# Nanobody mutations at an isochorismatase interface

The target is an isochorismatase from Actinomycetes.

Target sequence: MTTSTSDQTIVSRQTALMLMDFQPAILSRIPHRDALMESVRVALGWAREHGVKVVFVRVAFAPEDYDAIPHHHKAFGPAKQGRLFADGDPALEVDPALAVRDGDIVVRKTRYGAFSTTDLHALFGDESIDTLVVGGISTAGVVLSTVREASDQDYRIFVLADATDDPDPEVHRVLIAKVLPRQADVITTADLNALVRNVRPASAVVDG

Starting nanobody, numbered sequentially along the chain: EVQLVESGGGLVQAGGSLRLSCVASGITEDLPIMAWYRQPPGNERDWVATIIGDKIKYADSVKGRFTVSRDNAKNTLYLQMNSLEPEDTATYYCWDWMRAIWGQGTLVTVSS

Predicted structure:
């Protein structure tokens, strides 16, 4: 007898859990923050238990990063002008509740996606990572961009719908239901244990 | 629908005061990353002030004269502008980081 997800099992040591932009300054905008953070803690516990690489992504700008933003950039031009998200503010660190450990990867990005302004793809190559389990804020921001980039880089992708959120519920619903499934398996944290379960032989019942 | 609507602009004499409002419909009461900008006639849009959570930062040109505040019950961000100078003449915009959206702006004219 196989589990309902027997064809979807992962190789834990080739898998990364990516938790993106869980920073106090960003989390304060999320109306269901407590439920979101509970799901993130469940995903972290799962990753720790099964030897899945943990990756935190955060957005913040060093002084030279602002110089690289063109004035016409619709989304990030205002960040340049106001020097928003200047690195060094504790509210821009990974939320302390997530208890970053030695051995976790922490990358700092300066645009939407987790790959385009970081060395993360190269780091995953060095670690033989080919499978991503992702969550983040916002669904239309870092999650959408990262999933599309990861698909273009041939990763196997799972999106944790309950560890992903957007201040606009309609945007979140449409992306989760109709867009992200084109590149990823959209699951919840309740599905995580099934990804690592071994199939038991049918004869195991007889040995009882 | 998410919208930002500014109001409270008008004509004022130098040395006077105005309070601008930005009503944020469709956004939750926690508006931790919002900003005020202004666009002087014929010039680029300039940063005025940012609110991130309960921290507020001001451009040097307005520090001590302008104050940002928030009324969560009304879902409204305010810009109190005191000791106005002719150089403060501009269309004032509020902006939301998460959605990268602007309001339509409200014109402030400071006459000498």
């Amino acid at each position: 007898m196989t589990t309902s997800t027997s064809d979807q099992t992962i190789v834990s040591r080739q898998t990364a859990l990516m938790l993106m932009d869980f920073q106090p300054a960003i989390l304060s905008r999320i109306p269901h923050r407590d439920a979101l953070m509970e799901s993130v803690r469940v995903a972290l516990g799962w990753a720790r238990e099964h030897g899945v690489k943990v990756v935190f992504v955060r957005v913040a700008f060093a002084p030279e990063d602002y110089d690289a933003i063109p004035h016409h950039h619709k989304a990030f031009g205002p960040a340049k002008q106001g020097r928003l998200f200047a690195d060094g503010d504790p509210a821009l660190e990974v939320d302390p509740a997530l208890a970053v450990r030695d051995g976790d990867i922490v990358v700092r990005k300066t645009r939407y996606g987790a790959f385009s302004t970081t060395d993360l793809h190269a780091l995953f190559g060095d670690e033989s990572i080919d499978t991503l389990v992702v969550g983040g804020i916002s669904t239309a921001g870092v999650v959408l961009s990262t999933v599309r980039e990861a698909s273009d880089q041939d990763y196997r992708i799972f999106v944790l719908a309950d560890a992903t959120d957007d201040p606009d519920p309609e945007v979140h619903r449409v992306l989760i239901a109709k867009v992200l499934p084109r590149q990823a398996d959209v699951i919840t944290t309740a599905d995580l244990n099934a990804l690592v379960r071994n199939v038991r032989p049918a004869s195991a019942v007889v040995d009882g | 629908e998410v919208q930002l609507v500014e109001s409270g602009g008008g004509l004022v004499q130098a040395g006077g005061s105005l309070r601008l409002s930005c009503v944020a419909s469709g956004i939750t009461e926690d508006l931790p990353i919002m900003a005020w900008y202004r666009q002087p006639p014929g010039n680029e849009r300039d940063w005025v002030a940012t609110i991130i959570g309960d921290k507020i930062k001001y451009a040097d040109s307005v520090k001590g004269r302008f104050t940002v505040s928030r009324d969560n019950a009304k879902n409204t961000l305010y810009l109190q502008m005191n000791s106005l100078e002719p150089e403060d003449t501009a269309t004032y915009y509020c902006w939301d980081w998460m959605r990268a959206i602007w309001g339509q702006g409200t014109l402030v004219t400071v006459s000498s």

All structures and effects described here are computed predictions, and none has been tested experimentally.

## L31I, I52T and D96E

With L31I in CDR1, I52T in CDR2 and D96E in CDR3, predicted binding is essentially unchanged. T52 settles against target A25, which I52 only grazed, and binder D30 now meets target R29. Position 31 still just brushes that arginine, and neither acid at 96 makes a steady contact.

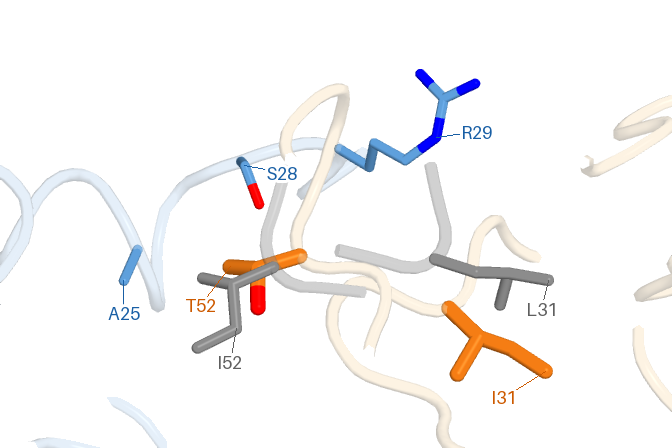
I52T and L31I near target A25, S28 and R29, with old side chains gray, new ones orange and target residues blue. Only one of the repeated predictions is pictured each time, with dashes for its possible hydrogen bonds; the text follows the consensus of the predictions, so the two can differ.

## P32W

P32W in CDR1 leaves predicted affinity about the same. The proline scarcely reached target R29, whereas tryptophan lies against target S28 and R29 and hydrogen-bonds to S28 and the A25 backbone. Binder R99 loses target P167, which may offset these gains.

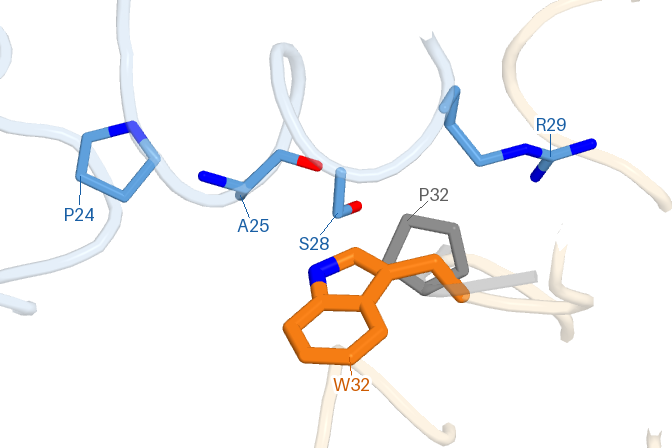
P32W with target P24, A25, S28 and R29.

## I52V

The I52V mutant is predicted to bind about as well as the baseline. Shortening the side chain trades a glancing contact with target A25 for one with R29. Binder I33 and W97 gain target R29 and L84, respectively, without evident benefit.

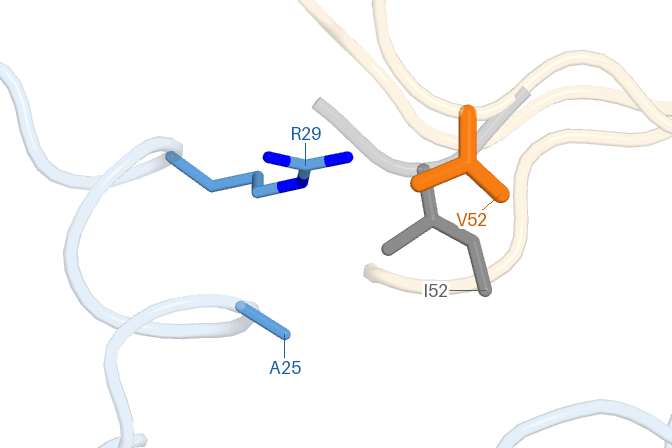
I52V with target A25 and R29.

## D96M

D96M is predicted to weaken binding. Neither residue touches the target steadily, and new contacts appear elsewhere, including a salt bridge from binder R99 to target D168. The contacts do not explain the decline.

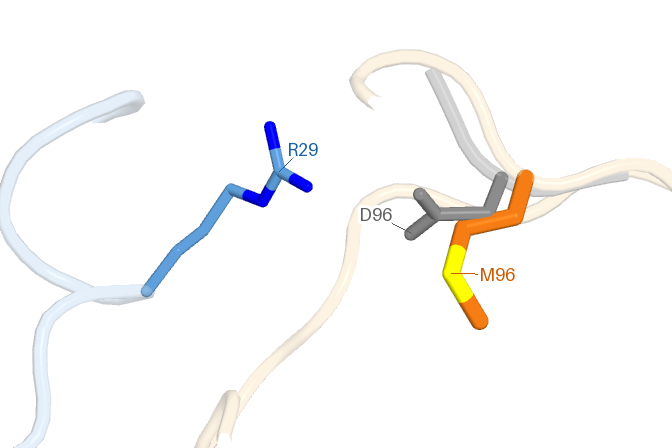
D96M with target R29.

## D96G

Predicted binding is effectively unchanged by D96G. Glycine also makes no steady contact, while binder R99 exchanges packing on target P167 for a salt bridge to D168. Since glycine is tolerated, loss of charge alone seems unlikely to explain the methionine result.

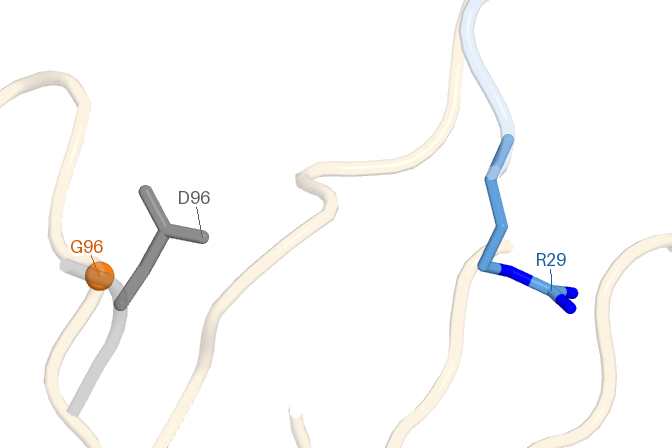
D96G with target R29.

## I33L

I33L in CDR1 gives similar predicted affinity. Leucine preserves the hydrophobic contact with target F85 and adds packing and a backbone hydrogen bond to target R29, which also pairs with binder E29. Packing on target Q81, L84 and P167 diminishes, perhaps cancelling the gains. The starting design remains the baseline.

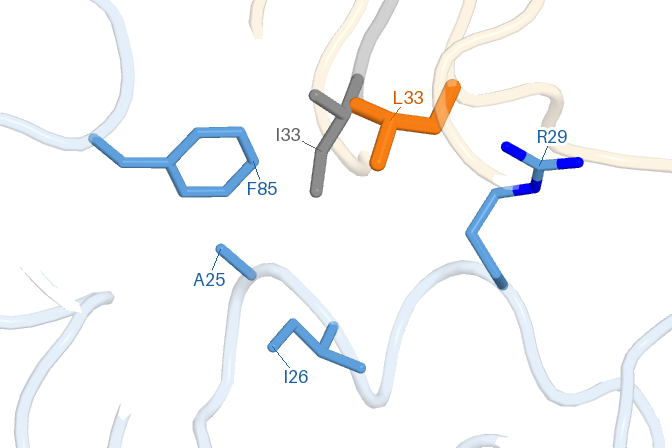
I33L with target A25, I26, R29 and F85.

## D30G

Predicted binding is improved by D30G in CDR1. Aspartate only skimmed target R29, but glycine forms a backbone-to-backbone hydrogen bond with it. Binder N72 also hydrogen-bonds to that arginine, and I52 rests on target A25. Glycine's small size and flexibility may let the loop fit this target helix more closely. The mutant becomes the baseline.

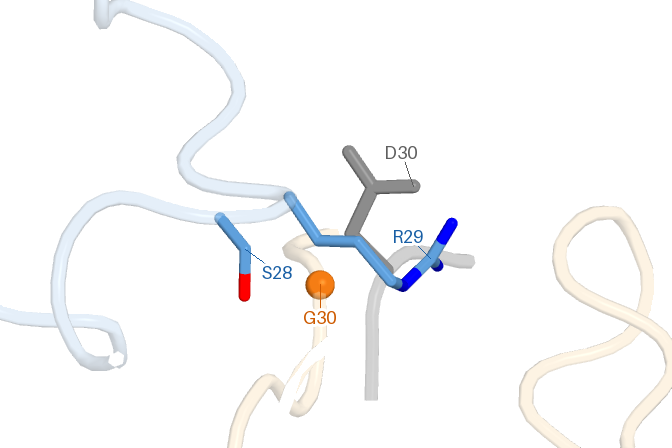
D30G with target S28 and R29.

## G53L

The CDR2 mutant G53L is predicted to bind worse. Where glycine lightly touched target S28, leucine lies against A25. Binder G30 loses its hydrogen bond, and I52 moves from target L84 to F85, suggesting that the added bulk disturbs the fit in this background.

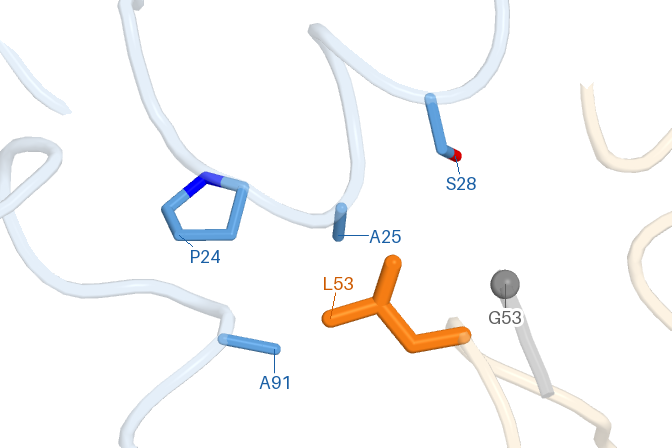
G53L with target P24, A25, S28 and A91.

## I33N

With I33N, predicted affinity is lower. Isoleucine covered target L84 and F85, while asparagine leaves both for R29, and the hydrogen bond from binder G30 disappears. A polar amide probably suits this hydrophobic patch less well than isoleucine or leucine does.

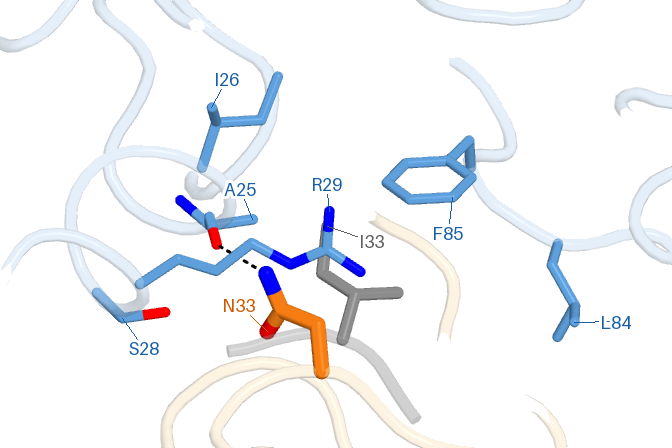
I33N with target A25, I26, S28, R29, L84 and F85.

## T28I, D54E and R99F

Together, T28I in CDR1, D54E in CDR2 and R99F in CDR3 are predicted to strengthen binding. F99 extends the arginine's contact with target P167 to D168, and aromatic rings generally pack well on proline. I28 gains only a faint contact with target R29, and position 54 still has no steady partner.

Binder G30 and N72 lose their hydrogen bonds to target R29, but I33 now packs against it, and L31 forms a backbone hydrogen bond with target S28. No mutation can be credited individually, and all three join the baseline.

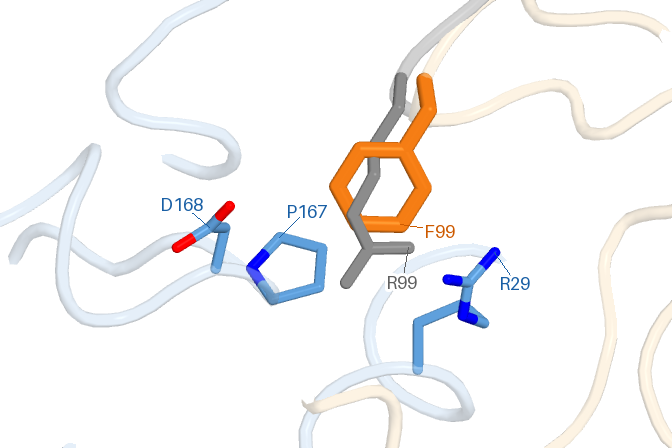
R99F with target R29, P167 and D168.

## I28W, G53F and W95T

Combining I28W, G53F and the CDR3 mutation W95T reduces predicted binding. W28 remains peripheral, and F53 reaches target A25 and A91. Threonine gives up the tryptophan's packing on target P78 and L84, and binder L31 loses target S28. Removing a broad hydrophobic surface is a plausible cause, though it is not isolated here.

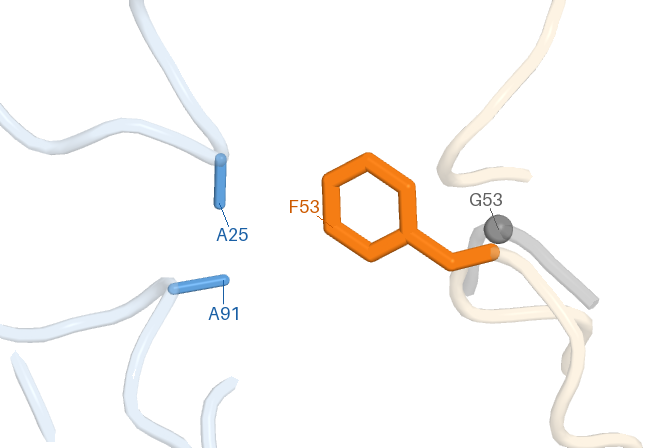
G53F with target A25 and A91, the old binder superposed on the new pose.

## I27V, I28R and W97Y

Predicted binding is weaker with I27V and I28R in CDR1 plus W97Y in CDR3. Tyrosine keeps the aromatic contacts with target F76 and F85, and R28 hydrogen-bonds to target H32. However, the shorter V27 loses target P169, binder L31 leaves target S28, and binder R70 approaches the like-charged target R29. Any of these shifts could contribute.

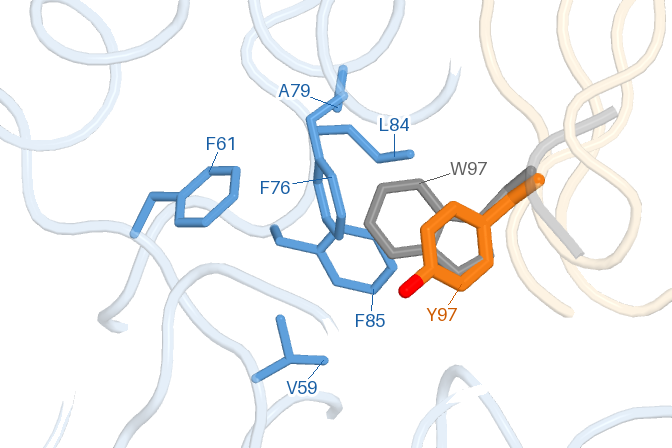
W97Y with target V59, F61, F76, A79, L84 and F85.

## I52M, G53L and M98F

The mutant carrying I52M, G53L and, in CDR3, M98F has roughly unchanged predicted affinity. M52 keeps target A25 and F85 and adds L84, D89 and L92, while L53 again meets A25. F98 retains target I26 and R29 but loses P167, and binder L31 loses target S28. The broader packing at 52 may compensate for the losses, but these mutations are not carried forward.

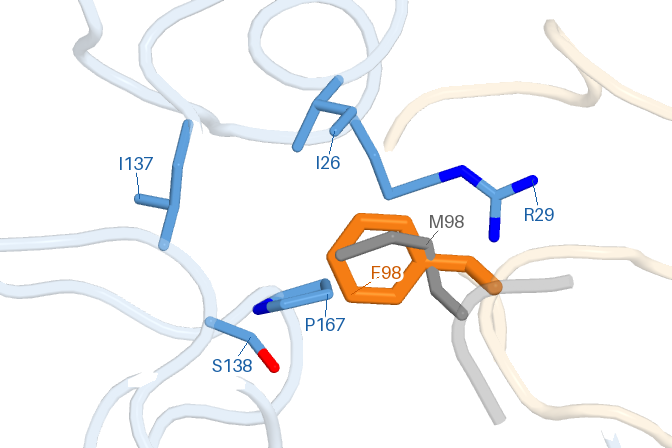
M98F with target I26, R29, I137, S138 and P167.

## L31I, I33L and M98I

L31I, I33L and M98I together lower predicted affinity. I31 loses the packing and hydrogen bond at target S28, and L33 keeps target F85 while swapping R29 for A25. Of methionine's partners, target I26, R29 and P167, I98 retains only R29. Branched isoleucine may lack the reach to span this surface, although the other mutations could share responsibility.

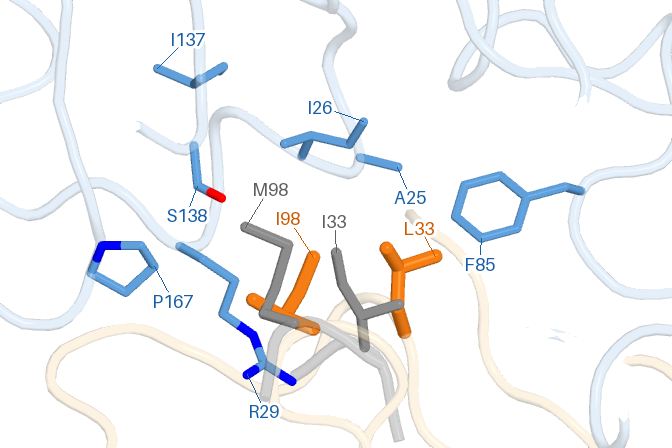
I33L and M98I with target A25, I26, R29, F85, I137, S138 and P167.

## L31Y, D96K and F99Y

With L31Y, D96K and F99Y, predicted binding is much weaker. Y31 loses target S28 and finds no steady partner. In this baseline, binder D96 forms a salt bridge with target R29, which lysine cannot maintain and may replace with repulsion. Y99 preserves packing on target P167 and D168 and adds a hydrogen bond to the D168 backbone, so the other two mutations seem likelier causes.

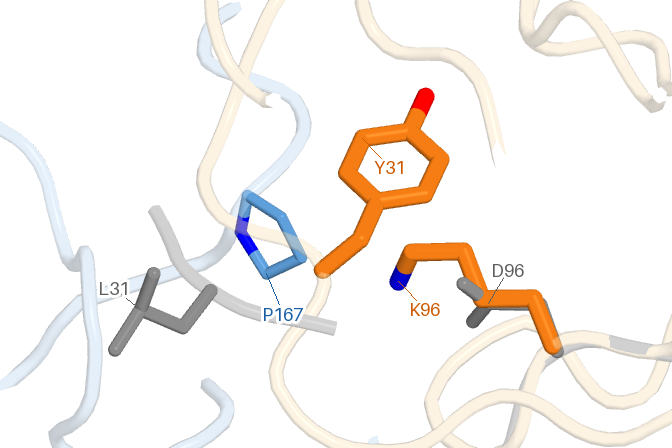
L31Y and D96K with target P167, the old binder superposed on the new pose.

## G30V

G30V is predicted to weaken binding. Valine packs on target R29, which glycine merely brushed, but binder L31 loses target S28 and I33 loses R29. As in the comparison with aspartate, glycine appears to allow a better loop shape.

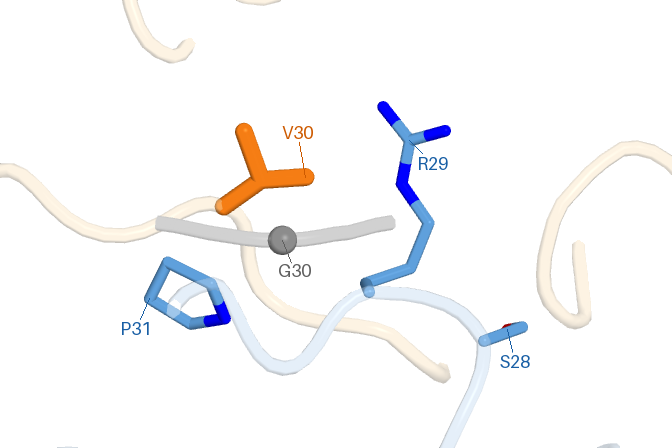
G30V with target S28, R29 and P31.

## E29V, G53H and F99W

The combination of E29V in CDR1, G53H and F99W is predicted to bind worse. V29 keeps target P31 and adds a backbone hydrogen bond to R29, while H53 reaches target A25 and A91. W99 only grazes target P167 and D168, and binder L31 again leaves target S28. The larger ring may fit poorly, but its effect is not separable.

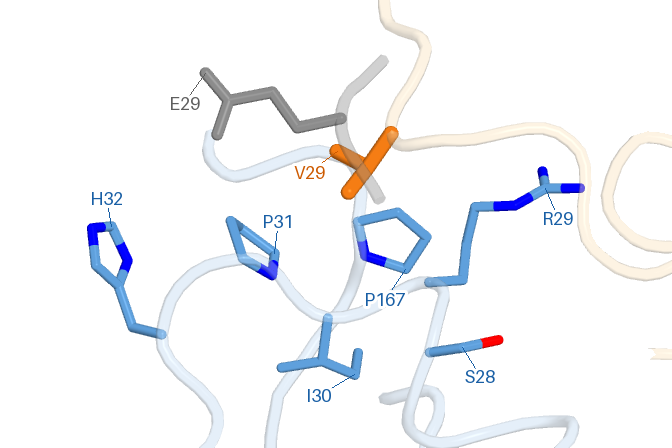
E29V with target S28, R29, I30, P31, H32 and P167.

## G30V, L31F and K55L

Predicted affinity is lower with G30V, L31F and the CDR2 mutation K55L. V30 again meets target R29, F31 loses target S28, and uncharged L55 gives up the salt bridge to target D89. The bridge from binder D96 to target R29 also disappears. Because G30V is unfavorable alone, the cost of the other mutations is uncertain.

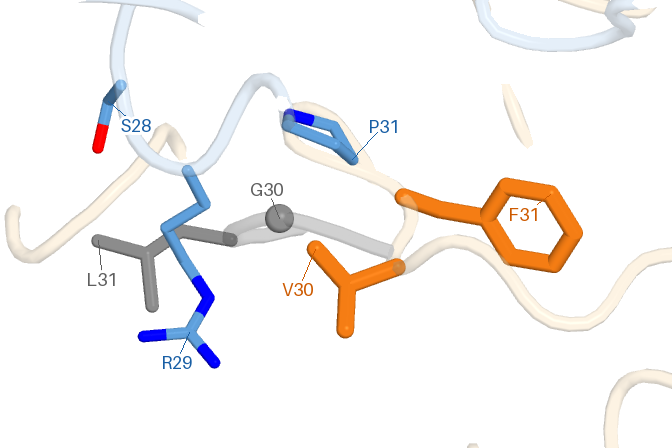
G30V and L31F with target S28, R29 and P31.

## Final design

The best design carries T28I, D30G, D54E and R99F. It is predicted to bind far better than the starting nanobody, with moderate confidence in the modelled interface.

Final sequence: EVQLVESGGGLVQAGGSLRLSCVASGIIEGLPIMAWYRQPPGNERDWVATIIGEKIKYADSVKGRFTVSRDNAKNTLYLQMNSLEPEDTATYYCWDWMFAIWGQGTLVTVSS

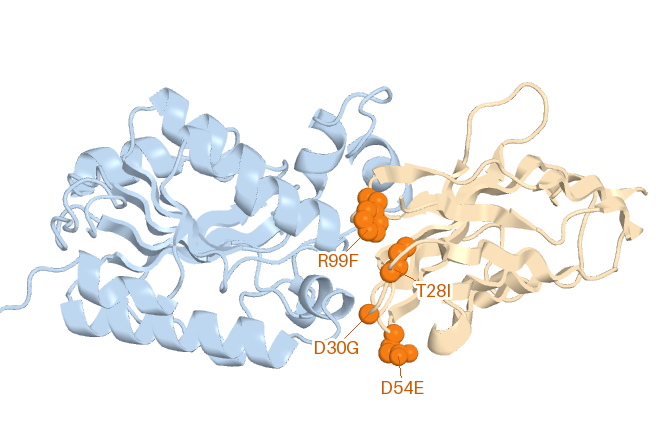
The final complex, with the target pale blue, the binder pale orange and side chains that differ from the start as orange spheres.

## What the target wants from a binder

The predictions favor hydrophobic coverage of target F76, P78, L84 and F85, supplied by binder I33, T50, I52, W95 and W97. Framework Y37 and W102 also meet target P78, and W47 rests on target Q81 and G82, although these framework positions were not varied. Position 33 tolerates leucine in the starting background but disfavors asparagine.

Along the target helix bearing S28 and R29, the predictions favor glycine at binder position 30, the only individually demonstrated gain. The best design also has L31 against target S28, flexible M98 spanning target I26, R29 and P167, and nonpolar I27 and F99 on the target's P167–P169 stretch. Binder K55 and D96 complement the charges of target D89 and R29.

Valine at 30, methionine at 96 and leucine at 53 each reduce predicted binding when introduced alone. Combined mutants suggest, less firmly, avoiding aromatics at 31, a small side chain at 95 and a positive charge at 96. Extra local contacts often bring no predicted gain when neighboring ones are lost.